# Side-chain edits in a minibinder against a bacterial VapC toxin

The target is a bacterial VapC family toxin from a type II toxin-antitoxin system.

Target sequence: MIVADTHLIAYLAMPSPYTEEAERLLVRDPEWVAPVLWRSEFRNALALYLRKGLIRFEQALDIQAEMESLFQGKEYEVASLDVLSLIN

Starting binder, 81 residues: SEIEEEVEEVIDSFPNFSPRQRKVVRKNVKEIAEKVEELLEELEEEEEESEEAKRERKQQLIKFAILRVLRRERAEELAAQ

Folding the sequences together gives this model.
Amino acid sequence: MIVADTHLIAYLAMPSPYTEEAERLLVRDPEWVAPVLWRSEFRNALALYLRKGLIRFEQALDIQAEMESLFQGKEYEVASLDVLSLIN
Amino acid sequence: SEIEEEVEEVIDSFPNFSPRQRKVVRKNVKEIAEKVEELLEELEEEEEESEEAKRERKQQLIKFAILRVLRRERAEELAAQ
């Protein structure tokens, strides 16, 4: 089981120097899970790419849908108290 | 092939895919199936996996191979601008 953060998800979704390594991790252990908040974090990352002209709007929509399909049924919730403990 | 048919089933399970995404995947079904066969050979060393687990892994590899093709096509579209 691999816990994916938004960086790892971005490496799968868009070409980068780390994309091949991310793919090898997925292939070796296809049981990927991600915290539910990944959806909003990834949308923010796509919005940044859109502002920089790296992708078009329709591509951003397609990418979000594709990654949501990959993680369908593999998302988990993070307790709010755990998040607050990192701040203090 | 058997994997090519499974690719079609996975495509149909994605209710949010646009007609364009489906067209790209169907145009490349043979390449997708070949990639899945390659990945399955790398993983055949797991001897005590249930048939249900094997099927779930195969479907996940099919999704992965589909996403690789879609990512490549987007990159090519952007490069052509």

All structures and binding outcomes described here are computed predictions, not measurements.

## Arginine 57 to methionine and arginine 74 to isoleucine

With arginine 57 changed to methionine and arginine 74 to isoleucine, predicted binding falls far below that of the starting design, the initial baseline. Binder Arg57 originally rests against target Pro30, while Arg74 lies along target Gln59 and Ile63 and forms a salt bridge with Glu66. The edited binder cannot be placed reliably. Losing the salt bridge may contribute, but the two edits cannot be separated.

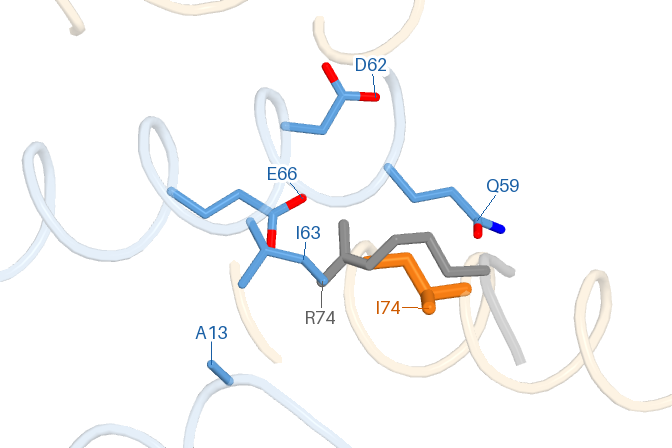
Arginine 74 to isoleucine near target Gln59, Ile63 and Glu66, with the old side chain gray, the new one orange and target residues blue. The close-ups each come from a single predicted structure, whose polar contacts are dashed; the text follows the consensus of the predictions, so the two can differ.

## Arginine 20 to glutamate and arginine 71 to tryptophan

Introducing glutamate for arginine 20 and tryptophan for arginine 71 is predicted to lower binding sharply. Binder Arg20 only grazes target Asp62. Binder Arg71, by contrast, hydrogen-bonds to the target's Leu12 backbone, contacts Ala13, Met14 and Pro15, and pairs with Glu23. No dependable binding arrangement emerges. Tryptophan cannot keep that ion pair and glutamate could repel Asp62, so either edit may be responsible.

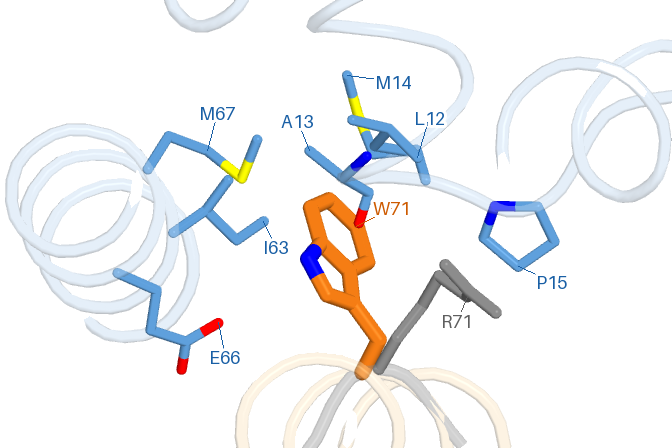
Arginine 71 to tryptophan, laid onto the earlier pose, near target Leu12, Ala13, Met14 and Pro15.

## Glutamate 42 to glycine

Changing glutamate 42 to glycine makes little difference to modelled binding. Glu42, in the binder's second helix, just reaches target Val27, and glycine holds no consistent contact. Binder Glu56 gains a salt bridge with target Lys74. Position 42 appears peripheral, and the baseline stays.

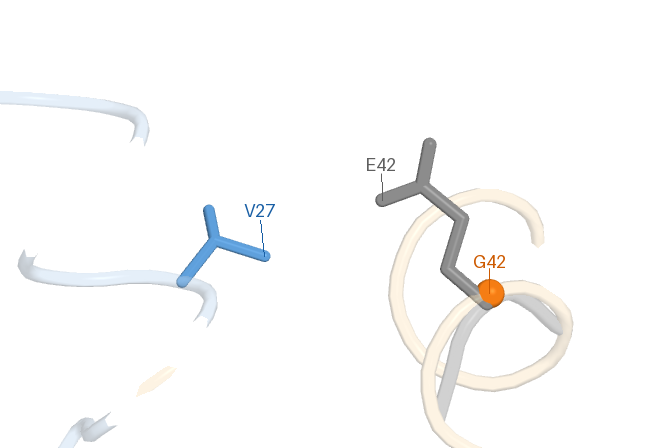
Glutamate 42 to glycine beside target Val27.

## Lysine 63 to glutamate

Lysine 63 to glutamate: predicted binding holds steady against the baseline. In the binder's third helix, Lys63 skims target Ser69 and Leu70, whereas glutamate settles against Leu70. Neither partner is charged, which may explain why the charge reversal is tolerated. The edit is not retained.

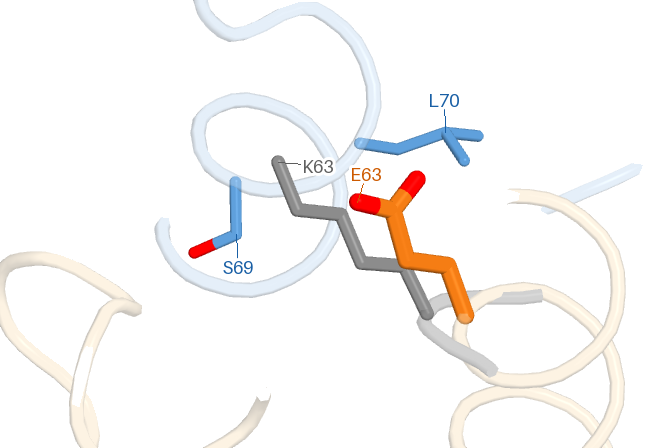
Lysine 63 to glutamate beside target Ser69 and Leu70.

## Phenylalanine 64 to leucine

With phenylalanine 64 changed to leucine, computed binding goes up. The third-helix phenylalanine contacts target Glu23, Leu26 and Val27; leucine keeps Leu26 and Val27 and reaches Trp32 and Leu70. Binder Gln60 also meets target Trp32, and binder Glu56 pairs with target Lys74. The smaller, branched side chain probably fits this hydrophobic patch better than a flat ring. This design becomes the baseline.

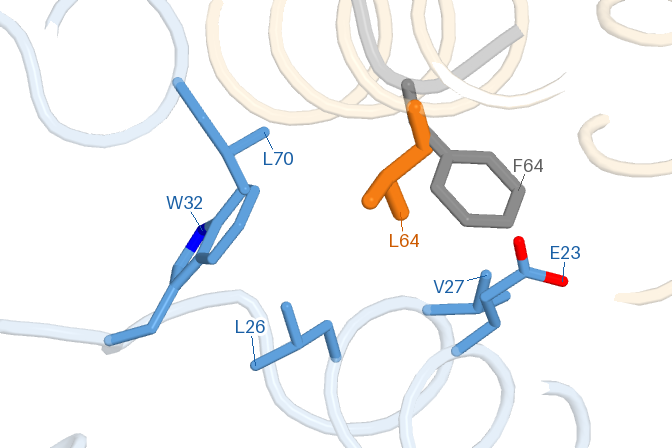
Phenylalanine 64 to leucine among target Glu23, Leu26, Val27, Trp32 and Leu70.

## Leucine 67 to isoleucine

Replacing leucine 67 with isoleucine is expected to raise binding. One helical turn beyond binder Leu64, the side chain shifts its contact from target Glu66 to Leu70, plausibly a better partner for a nonpolar group. The gain is only partly explained, since binder Gln60 and Leu64 lose target Trp32 as Leu64 picks up Glu23. Ile67 joins Leu64 in the baseline.

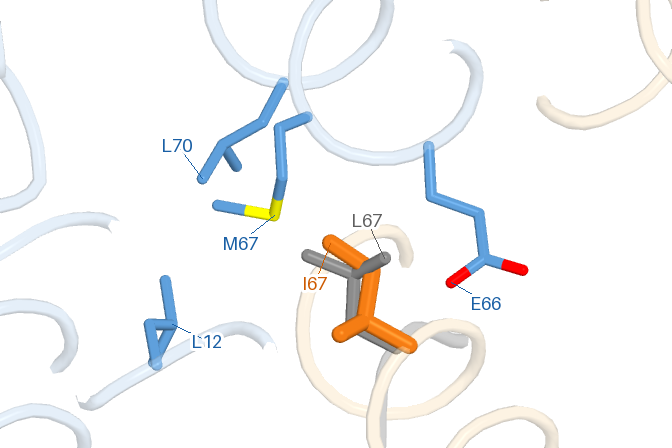
Leucine 67 to isoleucine near target Glu66, Met67 and Leu70.

## Glutamine 60 to tryptophan

Changing glutamine 60 to tryptophan makes predicted binding weaker. Binder Gln60 hydrogen-bonds to the target's Pro30 backbone and touches Pro30 and Lys74. Tryptophan bonds to the Leu26 backbone instead and also spreads over Leu26, Trp32 and Leu70. However, binder Leu64 and Arg68 lose their packing against target Glu23, suggesting that the bulky ring shifts the third helix. Gln60 stays.

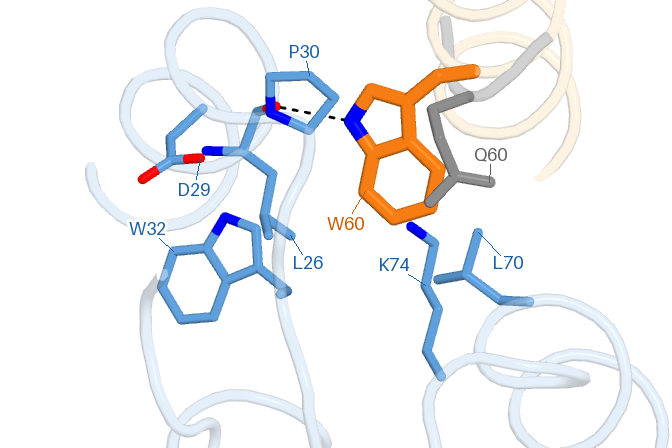
Glutamine 60 to tryptophan among target Leu26, Pro30, Trp32, Leu70 and Lys74.

## Glutamate 46 to lysine and leucine 78 to serine

Glutamate 46 to lysine with leucine 78 to serine: modelled binding deteriorates. In a binder loop, Glu46 forms a salt bridge with target Arg28, whereas lysine offers a backbone hydrogen bond and a like charge. Binder Leu78 leans on target Gln59, which the short serine scarcely reaches. Binder Glu77 also loses its salt bridge with target Arg56. Either edit could be costly, and neither is kept.

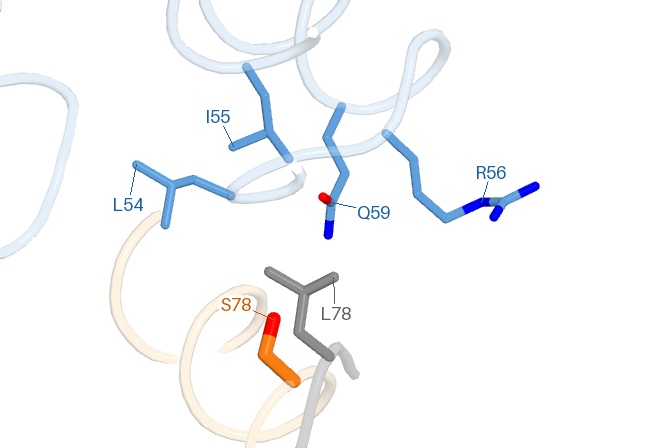
Leucine 78 to serine near target Leu54, Ile55, Arg56 and Gln59.

## Glutamate 46 to alanine

With glutamate 46 changed to alanine, predicted binding is essentially flat. Alanine gives up the salt bridge with target Arg28 and makes no lasting contact. That pair thus seems dispensable, so the preceding decline more likely reflects the added positive charge or the loss of binder Leu78. The baseline is unchanged.

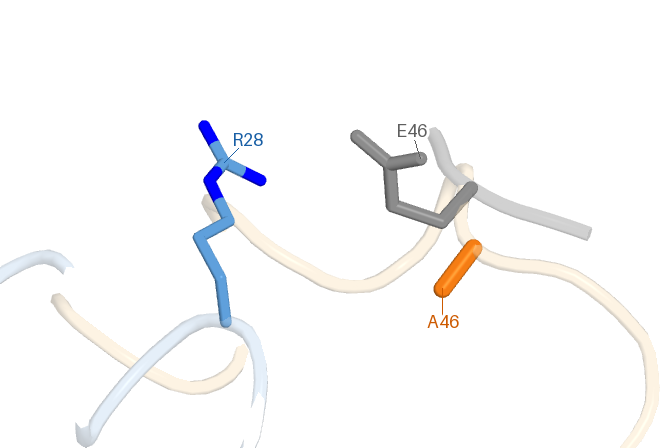
Glutamate 46 to alanine beside target Arg28.

## Phenylalanine 17 to leucine

Introducing leucine for phenylalanine 17 is predicted to lower binding. From the binder's first loop, the ring covers target Ala65 and Glu66, while leucine only brushes Glu66. Binder Gln21 and Lys63 also lose hydrogen bonds to the target backbone at Asp62 and Ser69, respectively. This surface appears to need the ring's breadth, and Phe17 stays.

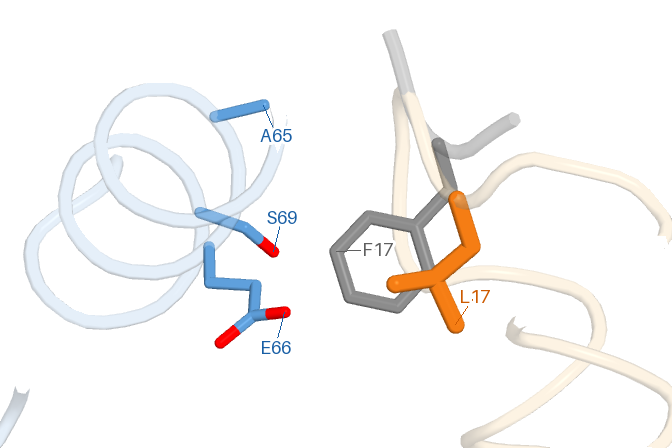
Phenylalanine 17 to leucine near target Ala65, Glu66 and Ser69.

## Leucine 64 to tyrosine and glutamate 77 to threonine

Changing leucine 64 to tyrosine and glutamate 77 to threonine makes computed binding weaker. Tyrosine keeps leucine's contacts with target Glu23 and Leu26, reaches Leu12 and hydrogen-bonds to Glu23. Threonine forfeits Glu77's salt bridge with target Arg56 and hydrogen bond to Gln59. The result fits a preference for leucine over rings at binder position 64, but the lost polar contacts could equally explain it. Both edits are dropped.

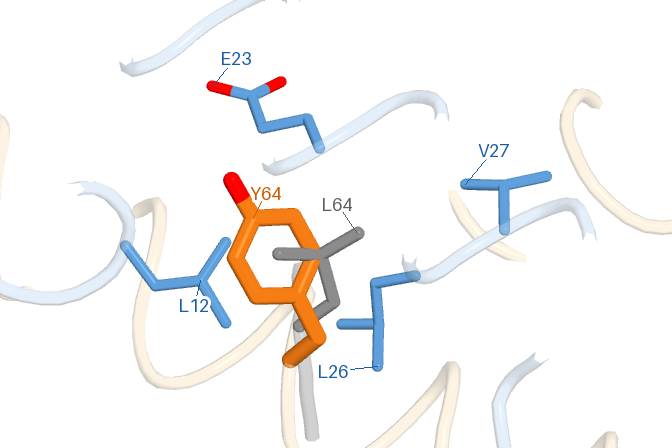
Leucine 64 to tyrosine among target Leu12, Glu23, Leu26 and Val27.

## Arginine 68 to lysine

Arginine 68 to lysine: predicted binding remains level with the baseline. Both side chains extend from the binder's third helix, lie against target Glu23 and form a salt bridge with it. Either long, positive residue seems sufficient, and Arg68 stays.

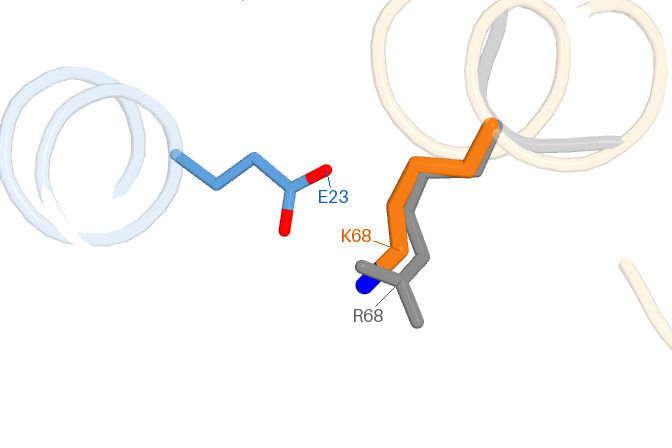
Arginine 68 to lysine beside target Glu23.

## Lysine 63 to proline and glutamine 81 to valine

With lysine 63 changed to proline and glutamine 81 to valine, modelled binding goes down. In this baseline, binder Lys63 hydrogen-bonds to the target's Ser69 backbone and rests on Leu70; proline keeps only a glancing contact with Leu70. The binder's terminal Gln81 hardly reaches target Arg56, and valine makes no stable contact. Because proline disrupts helices, it is the likelier cause, though it is not tested alone. Neither edit is retained.

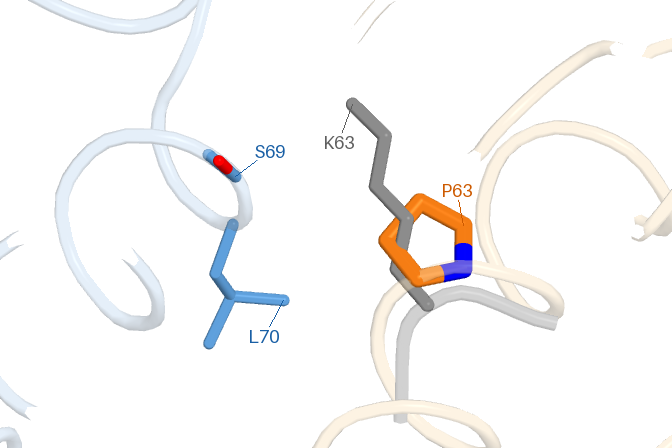
Lysine 63 to proline beside target Ser69 and Leu70.

## Arginine 74 to tyrosine

Replacing arginine 74 with tyrosine is expected to lower binding greatly. Tyrosine still contacts target Gln59 and Ile63, adding a backbone hydrogen bond to Gln59, but a neutral hydrogen bond replaces the salt bridge with Glu66. Binder Gln21 loses its own bond to target Glu66. Together with the earlier isoleucine design, this suggests that positive charge matters here. Arg74 stays.

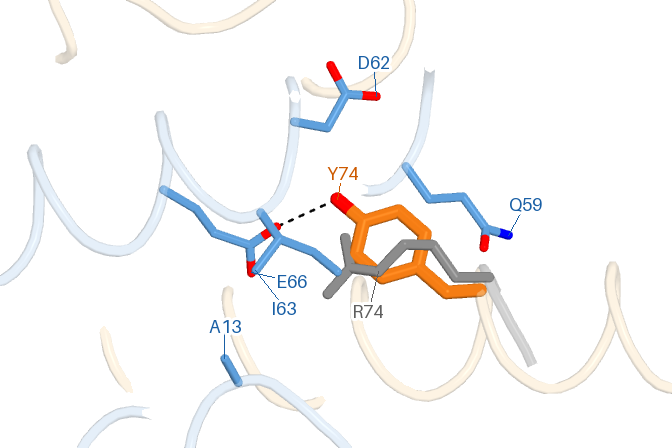
Arginine 74 to tyrosine near target Gln59, Ile63 and Glu66.

## Asparagine 16 to lysine and leucine 39 to methionine

Changing asparagine 16 to lysine and leucine 39 to methionine makes predicted binding stronger. In the binder's first loop, Asn16 grazes target Ala65 and Glu68, whereas lysine forms a salt bridge with Glu68 despite the like charge of nearby target Arg39. Binder Phe14 gains contacts with target Ala65, Glu68 and Gln72. Binder Met39 rests on target Val27, as leucine did. Better anchoring of the loop is a plausible explanation, but neither edit is isolated. Both enter the baseline.

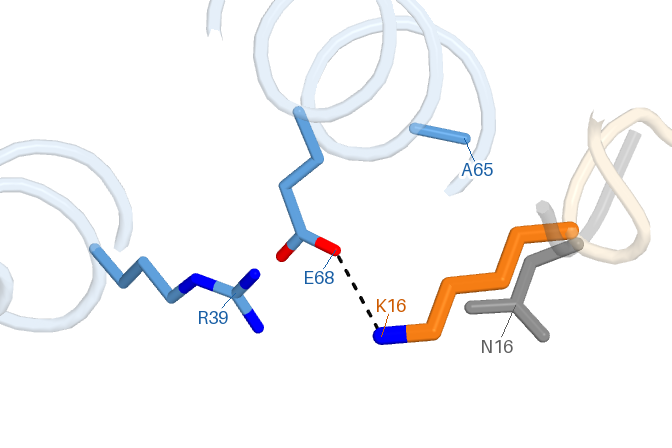
Asparagine 16 to lysine near target Arg39, Ala65 and Glu68.

## Arginine 57 to alanine

Arginine 57 to alanine: computed binding declines. Alanine still touches target Pro30, but binder Gln60 no longer does, and binder Leu43 moves from target Val27 to Pro30. Arginine may help hold this edge of the interface in place, although the contacts do not establish how. Arg57 stays.

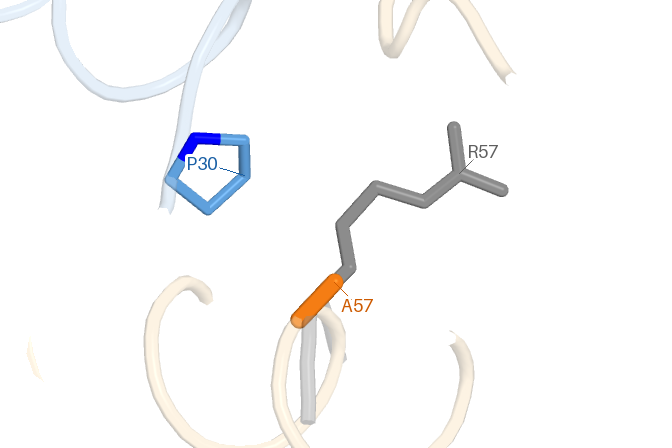
Arginine 57 to alanine beside target Pro30.

## Final design and target preferences

The best design combines asparagine 16 to lysine, leucine 39 to methionine, phenylalanine 64 to leucine and leucine 67 to isoleucine. Its interface is confidently modelled, and its predicted binding is far better than the starting design's.

Final sequence: SEIEEEVEEVIDSFPKFSPRQRKVVRKNVKEIAEKVEEMLEELEEEEEESEEAKRERKQQLIKLAIIRVLRRERAEELAAQ

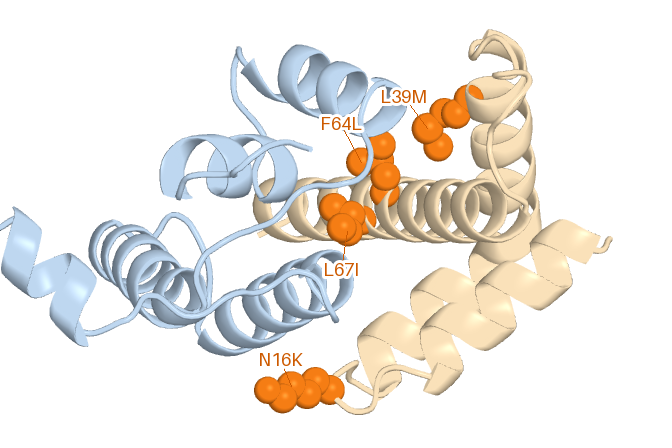
The final complex, with the target pale blue, the binder pale orange and side chains that differ from the start as orange spheres.

The predictions favor a third helix that presents positive side chains to the target's acidic residues: Arg74 to Glu66, and Arg71 and either arginine or lysine at 68 to Glu23. Beside these, they favor branched aliphatic residues, with binder Leu64 against target Leu26 and binder Ile67 against target Met67 and Leu70. Binder Arg57 and Gln60 suit the edge around target Pro30. In the first loop, the predictions favor aromatic Phe17 and, when introduced together with Met39, Lys16 facing target Glu68.

Binder positions 42 and 46 appear to tolerate small neutral residues. The predictions argue against removing the charge at 74, shrinking 17 or 57, or placing tryptophan at 60. With less certainty, because the edits came in pairs, they also disfavor proline at 63, tryptophan at 71 and losing Glu77 or Leu78.